A phenylalanine on one of the target's helices sits at the centre of this site, where the nanobody's CDR1 and CDR3 loops converge. The target is a DUF4364 family protein from Eubacteriales. All structures and binding changes here come from a model's predictions for each variant, and none is measured.

Target sequence: MLDSTYSLYKLIILYMLKKVSFPLTSTQISDLIISQKYTSYFHLQEVLHEMETSNLLTTYSKNHMTYYKITDAGLQTIEYFKNEISPEIRKEISGYLDLHSYQMRSEASTFAEYYKDGDSDYIVSCVAREGNQTLIELKLTVPTKSAAETLAENWKRKSQETYEAIMKILM

Starting nanobody (VHH): QVQLVESGGGLVQAGGSLRLSCAASGIIYRFDLMAWYRQDPGKQRALVARIDSKGSTYYDDSVKGRFTISRDNAKNTVHLQMNSLKPEDTAVYYCNAINMRNLSAYWGQGTQVTVSS

The two are predicted to dock like this:
Amino acid sequence: MLDSTYSLYKLIILYMLKKVSFPLTSTQISDLIISQKYTSYFHLQEVLHEMETSNLLTTYSKNHMTYYKITDAGLQTIEYFKNEISPEIRKEISGYLDLHSYQMRSEASTFAEYYKDGDSDYIVSCVAREGNQTLIELKLTVPTKSAAETLAENWKRKSQETYEAIMKILM
Amino acid sequence: QVQLVESGGGLVQAGGSLRLSCAASGIIYRFDLMAWYRQDPGKQRALVARIDSKGSTYYDDSVKGRFTISRDNAKNTVHLQMNSLKPEDTAVYYCNAINMRNLSAYWGQGTQVTVSS
């Protein structure tokens, strides 16, 4: 029996990260936790911080997003303690991941952000990856926030088509 | 407050032996899982061996038959007997212990093991 609610949340996060086998953003982790009503957003942030401090997971920043990656110690921990998560909760996590893992991997593999550069222009940074390898990275200068928002949103949907078009033109 | 203190590292010739020891403070705490990890420069820590409170063990394939993990639950200590050492075993070795009650993971400071050819 777990003596601490935080222990259960830590095991759930480790189980999730093990099941998907790729790093996740804080938003992706919280979407599962909140959708299943396991805890509040503020308690989740405390749990993630403790897990990082304890080296059960590591973080890195990429394109202004924080990614959480399970460590070998985290893997050993969840392998040993997975039965402390009830079968019902394990089924809930697996069900959520079955429905959403493709989108979660796609979101972690393609992204676009924009920021103001100096006085009037915006820079849109667009990236698409397959696994650890970058397929394409674009930085585009646009004159308005509206244009930047449109480009960033369209990149999320059109990145594969754009990559293929560029390759067709340049090959 | 739980602290892990490692000892037993050092320089040894290939084929030699070392015994790593790790002592934990806070003797009223019992750890459910204790382990040794090692880290090459520029890499993440990798499991070498682990042992649970019932004495069940697991070893990385690279050390099976050469290393033996053991623990003393009364003293909250874990040991790694390292025999037939190879230059490839050169690394910083870290003690790890996990308390199931709050899923706290504790680490020692690391001890250098250097195996010369």

Numbering runs sequentially along each chain, without an antibody scheme. The phenylalanine is target F81. Next to it, Y80 meets CDR1 and CDR2, while CDR3 extends to the helix bearing S7, K10 and L11. Each candidate is built on the incumbent, the best design so far, and compared with it.

## Candidate 1: L33I

Binder L33, in CDR1, rests against target Y80. If L33I is made, binding is predicted to be poorer. The model cannot place the variant with confidence. Isoleucine is as large as leucine but branches closer to the backbone, so shape may matter here.

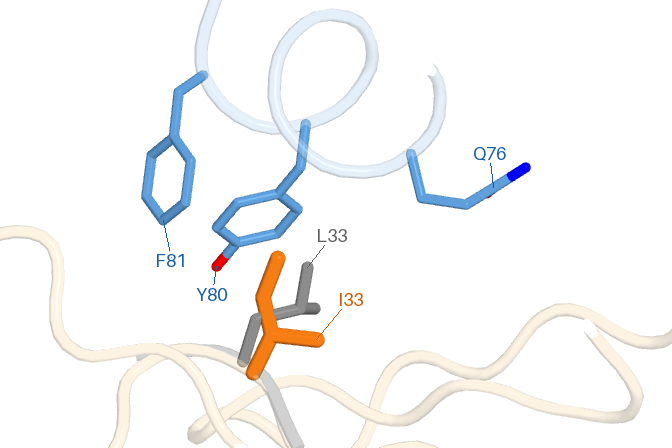
L33I, with the old side chain in gray, the new one in orange, and target Q76, Y80 and F81 in blue. Only one of the repeated predictions is pictured each time, with dashes for its possible hydrogen bonds; some don't hold up in repeat predictions, and the text doesn't count them.

## Candidate 2: D32V

Binder D32, also in CDR1, lies against target F81. Per the model, D32V probably impairs recognition of the target. No reliable pose emerges. Valine looks like a natural partner for an aromatic ring, but aspartate may help shape the loop or suit a partly exposed position.

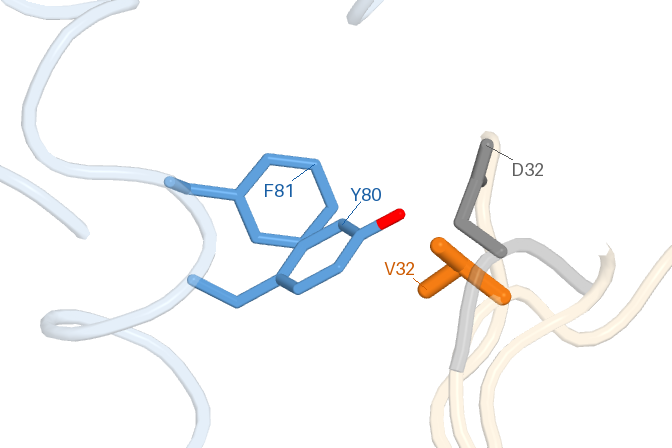
D32V beside target Y80 and F81.

## Candidate 3: N102R

Consider N102R, at a CDR3 residue that makes backbone hydrogen bonds to target S7 and K10. It hurts predicted binding, and the modelled complex becomes uncertain. Backbone bonds depend on loop geometry, which a long, charged arginine may disturb.

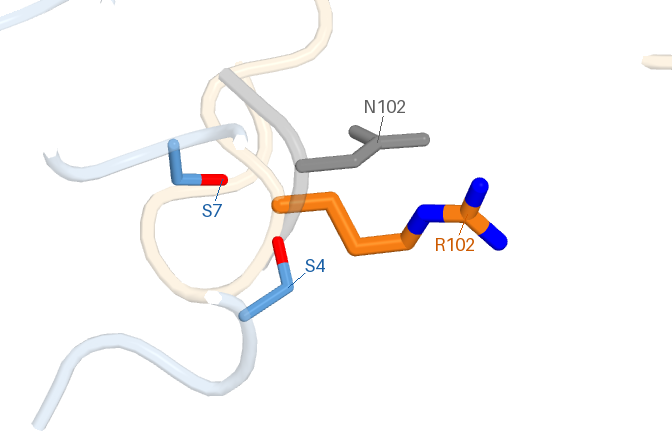
N102R with target S4 and S7.

## Candidate 4: M100F

Binder M100, in CDR3, touches target L2, F81 and E84. With M100F, binding is expected to be weaker. The variant has no dependable pose, perhaps because a rigid ring cannot follow the path of a flexible methionine.

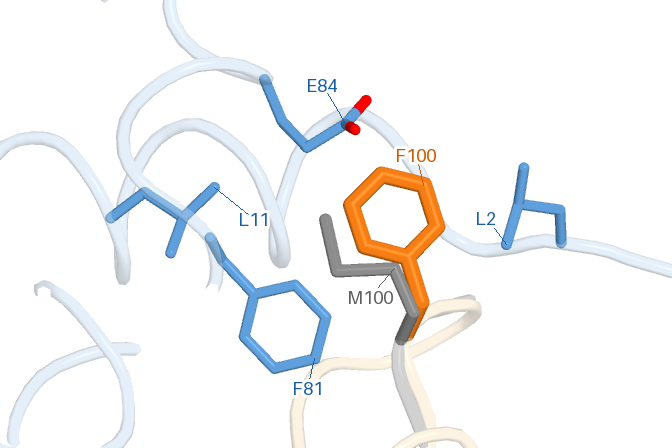
M100F among target L2, L11, F81 and E84.

## Candidate 5: I98F

Binder I98, in CDR3, sits against target T77 and F81. The model suggests that I98F impairs recognition. It gives no trustworthy arrangement of the chains. Both side chains are hydrophobic, so the ring's bulk or shape is the likelier problem.

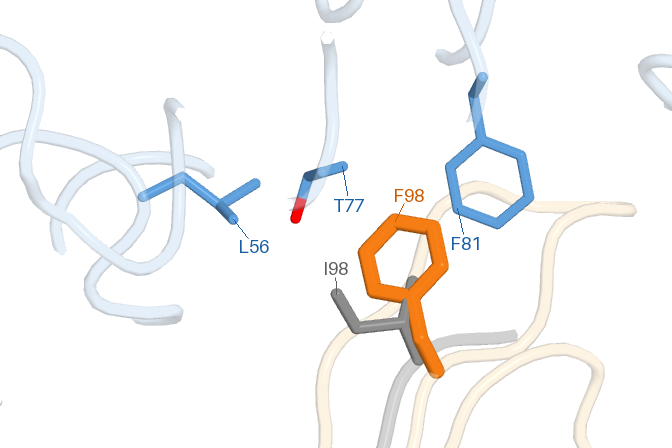
I98F with target L56, T77 and F81.

## Candidate 6: L33N

Take L33N, which puts an amide in place of the binder leucine touching target Y80. It lowers predicted binding and leaves the binder's placement in doubt. Asparagine has roughly leucine's outline, but presumably offers the tyrosine ring too little nonpolar surface.

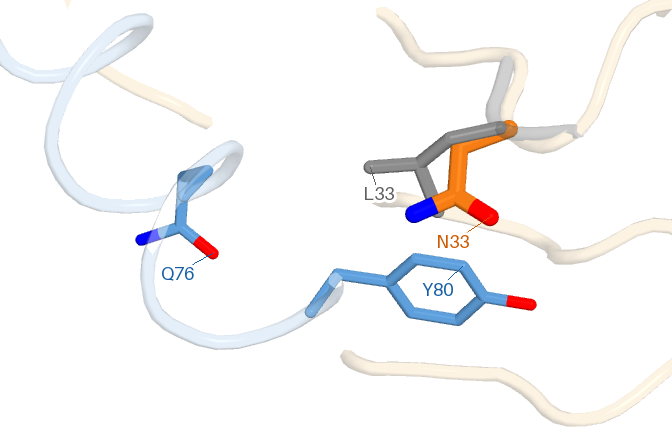
L33N laid onto the earlier design's pose, with target Q76 and Y80.

## Candidate 7: L103S

Binder L103, in CDR3, nestles among target S7, K10, L11, T77 and F81 and makes a backbone hydrogen bond to S7. If L103S is made, modelled binding is poorer. No convincing complex results. The small, polar serine probably leaves a gap where leucine bridges the target's helices.

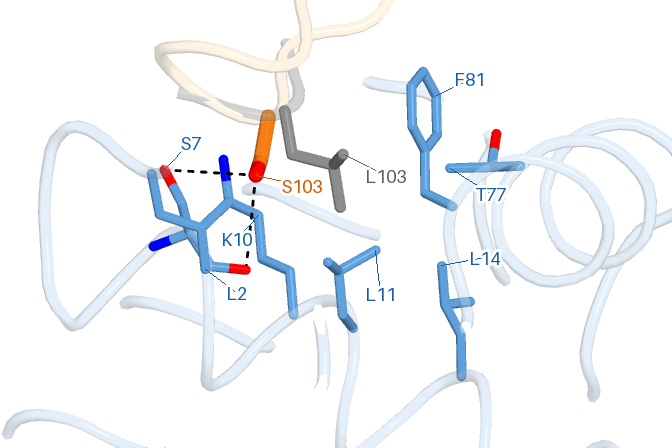
L103S with target S7, K10, L11, T77, F81 and their neighbours.

## Candidate 8: R50Q

Binder R50, in CDR2, hydrogen-bonds to target Q76. Per the model, R50Q probably weakens recognition. The pose is too uncertain to interpret, though glutamine may lack the reach to keep that bond. The starting design remains the incumbent.

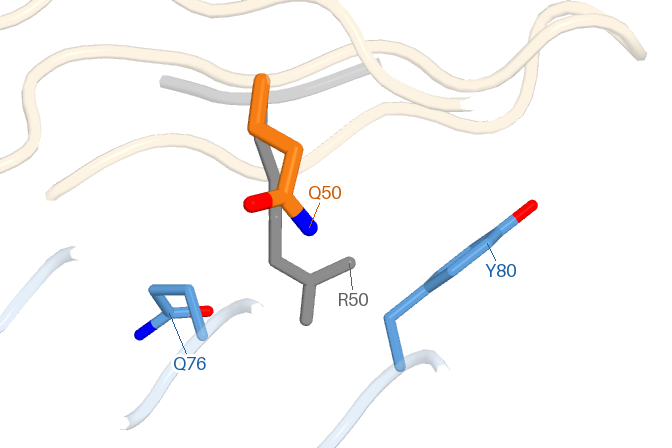
R50Q beside target Q76 and Y80.

## Candidate 9: S104L

Consider S104L, at a CDR3 serine with no consistent target contact. It helps predicted binding, and this candidate becomes the incumbent.

L104 now lies against target E50, while binder L103 loses its backbone hydrogen bond to S7. The longer side chain plausibly covers the nonpolar stem of the glutamate, adding enough packing to outweigh that loss.

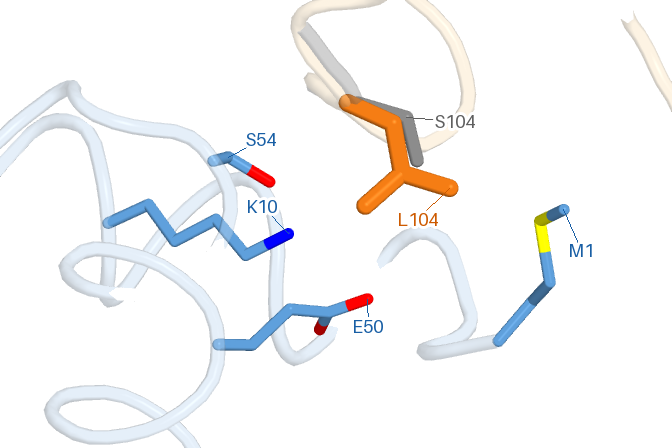
S104L with target M1, K10, E50 and S54.

## Candidate 10: D52W

Binder D52, in CDR2, touches target Y80. If D52W is added to the S104L incumbent, binding is expected to be far poorer. The model finds no credible placement. Tryptophan may be too large for the space beside Y80, and it also removes a carboxylate able to accept hydrogen bonds.

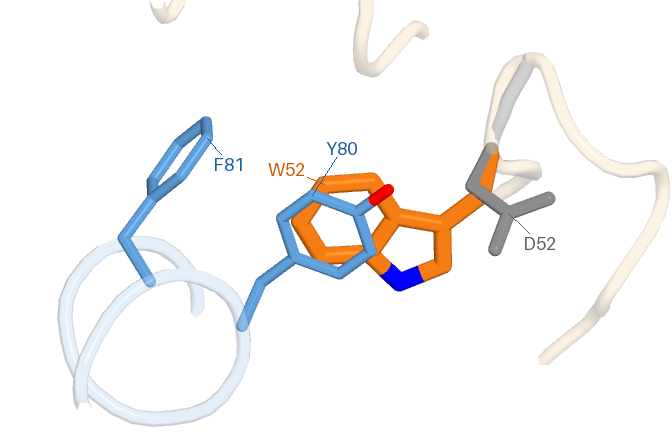
D52W laid onto the earlier design's pose, with target Y80 and F81.

## Candidate 11: L33F

L33F replaces the binder leucine against target Y80 with an aromatic ring. According to the model, it probably impairs recognition severely. Without a reliable pose there is no evidence of ring stacking. Together with isoleucine and asparagine, this result suggests a need for both leucine's shape and its nonpolar character.

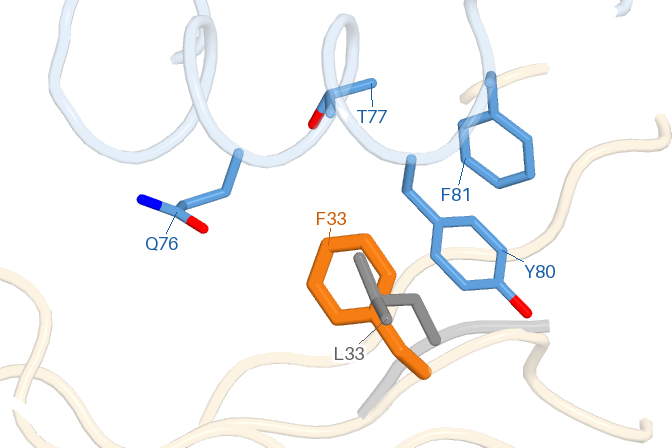
L33F among target Q76, T77, Y80 and F81.

## Candidate 12: L103S

Take L103S again, now next to L104, with binder L103 touching target S7, K10, L11 and F81. It hurts predicted binding badly, and the pose is again unresolved. The neighbouring leucine apparently cannot replace the packing that L103 supplies.

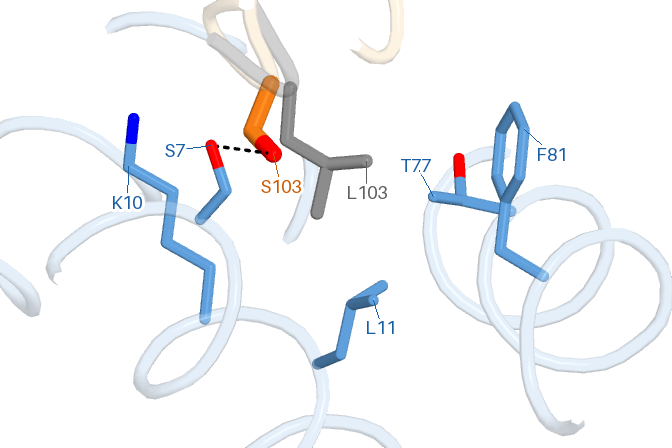
L103S with target S7, K10, L11, T77 and F81.

## Candidate 13: R101Y

Binder R101, in CDR3, makes a backbone hydrogen bond to target S7. Its salt bridge to target D3 in the starting design is not seen in the incumbent. If R101Y is made, binding is predicted to be better, and S104L/R101Y becomes the incumbent.

Y101 keeps the backbone bond and adds no contact, while binder I98 loses its contact with F81. These contacts do not explain the gain.

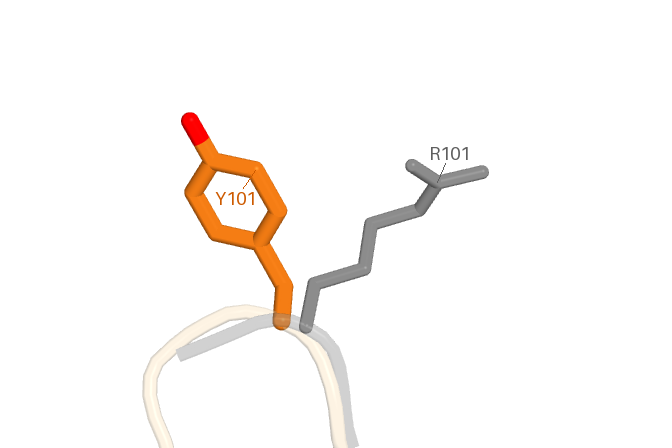
R101Y, with no target residue close enough to be drawn.

## Candidate 14: L33I

L33I returns on the S104L/R101Y background, where binder L33 still rests on target Y80. Per the model, it probably impairs recognition here too. I33 touches both Y80 and F81, but binder framework residue Y37 loses contact with target D72. The altered branching may shift how the binder sits, so that a local gain costs packing elsewhere.

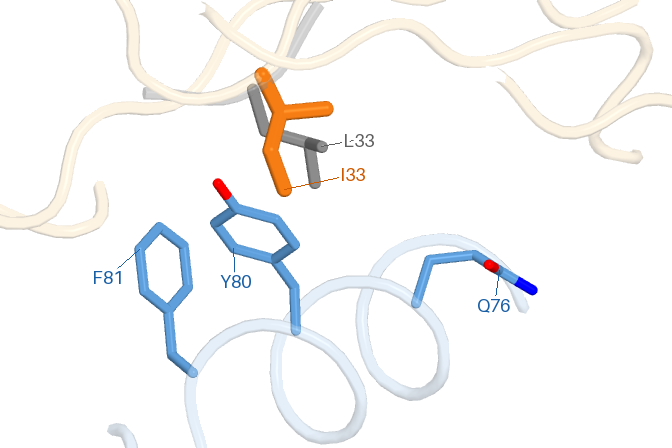
L33I with target Q76, Y80 and F81.

## Candidate 15: L104Y

Consider L104Y, at the binder leucine lying against target E50. It greatly helps predicted binding, and the incumbent now carries R101Y/S104Y relative to the start.

Y104 keeps the E50 contact and also reaches target M1 and S54. Nearby, binder Y101 gains a contact with target S4, and binder Y106 gains one with M1. The progression from serine through leucine to tyrosine suggests that a larger side chain fills available space. A broad ring with a polar tip plausibly suits this partly polar surface and may help seat the rest of the loop.

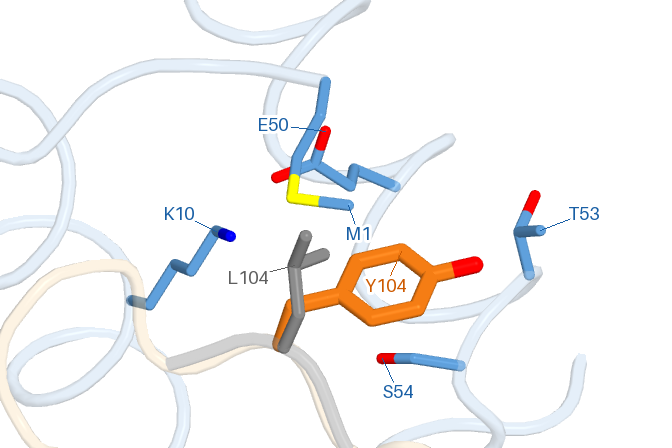
L104Y among target M1, K10, E50, T53 and S54.

## Candidate 16: D32M

In the R101Y/S104Y incumbent, binder D32 still touches target F81. With D32M, binding is expected to be much weaker.

M32 makes no lasting target contact, and the contacts of CDR3 change. Binder M100 loses its backbone hydrogen bond to S7 and its packing against L11 and E84, while Y101 picks up target D3 and N102 gains a backbone bond to S7. As with valine, a hydrophobic replacement is unfavourable, possibly because aspartate helps hold the adjoining loops in position.

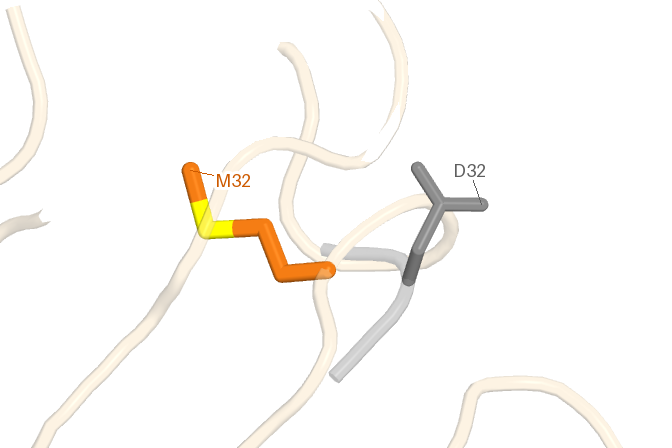
D32M, with the old binder laid onto the new pose and no target residue close enough to be drawn.

## Candidate 17: D52F

In the incumbent, binder D52 both touches target Y80 and hydrogen-bonds to it. The model indicates that D52F sharply impairs recognition.

F52 still touches Y80 but cannot make the bond. Binder L33 trades Y80 for Q76, binder D32 gains contact with Y80, and binder Y37 hydrogen-bonds to the backbone of target A73. Given the tryptophan result, a bulky ring here probably both removes a useful polar group and disrupts the packing around Y80.

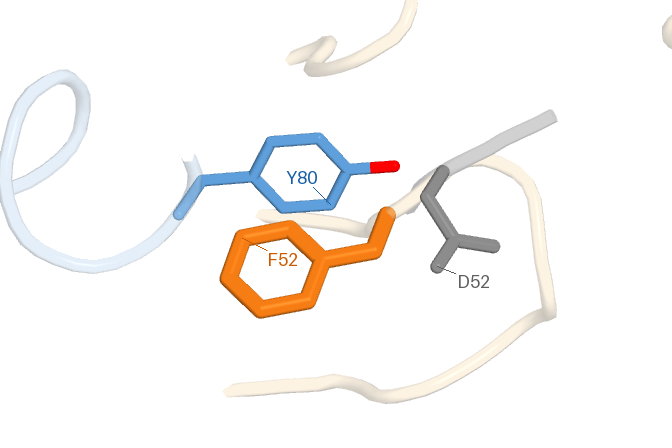
D52F beside target Y80.

## Candidate 18: I98F

Take I98F on the current incumbent, where binder I98 touches only target T77. It hurts predicted binding greatly. F98 reaches target L56, T77 and F81, yet binder Y37 loses contact with D72. The ring may act as a wedge that shifts the framework, which would also fit its earlier result.

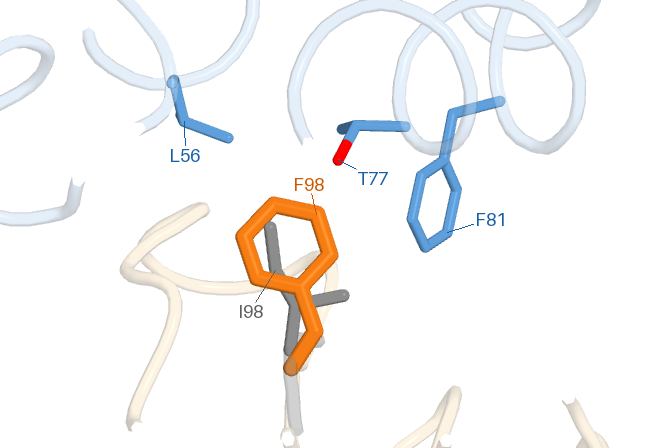
I98F among target L56, T77 and F81.

## The resulting design

The best design overall is candidate 15, R101Y/S104Y. It is predicted to bind far better than the starting nanobody, and the model is confident in its interface.

Final sequence: QVQLVESGGGLVQAGGSLRLSCAASGIIYRFDLMAWYRQDPGKQRALVARIDSKGSTYYDDSVKGRFTISRDNAKNTVHLQMNSLKPEDTAVYYCNAINMYNLYAYWGQGTQVTVSS

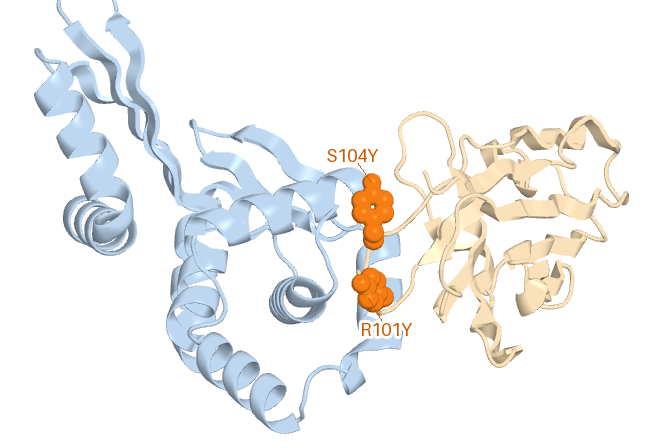
The whole final complex, with the target in pale blue, the binder in pale orange and the R101Y/S104Y side chains as orange spheres.

## What this target wants from a binder

The predictions favour a CDR3 that packs nonpolar side chains between the target's helices. Binder L103 and the flexible M100 cover target L11 and F81, I98 meets T77, and backbone hydrogen bonds from residues 100 to 102 tie the loop to S7 and K10. Position 104 has room for bulk, and tyrosine, reaching target M1, E50 and S54, does best among the residues tried. Tyrosine is also preferred to arginine at 101, for reasons that remain unclear.

Around target Q76, Y80 and F81, the model favours the original binder residues: aspartate at 32 and 52, leucine at 33 and arginine at 50. Framework residues Y37, L47 and W107 extend the interface over target S54, N55, D72, A73 and Q76, although no mutation tests them.

The predictions argue against aromatic rings at binder positions 33, 52, 98 and 100, even though aromatic target residues lie nearby. They also disfavour hydrophobic replacements for D32, isoleucine or asparagine at 33, glutamine at 50, arginine at 102 and serine at 103. Added bulk is favoured where the site has space for it and the existing fit around Y80 and F81 is preserved.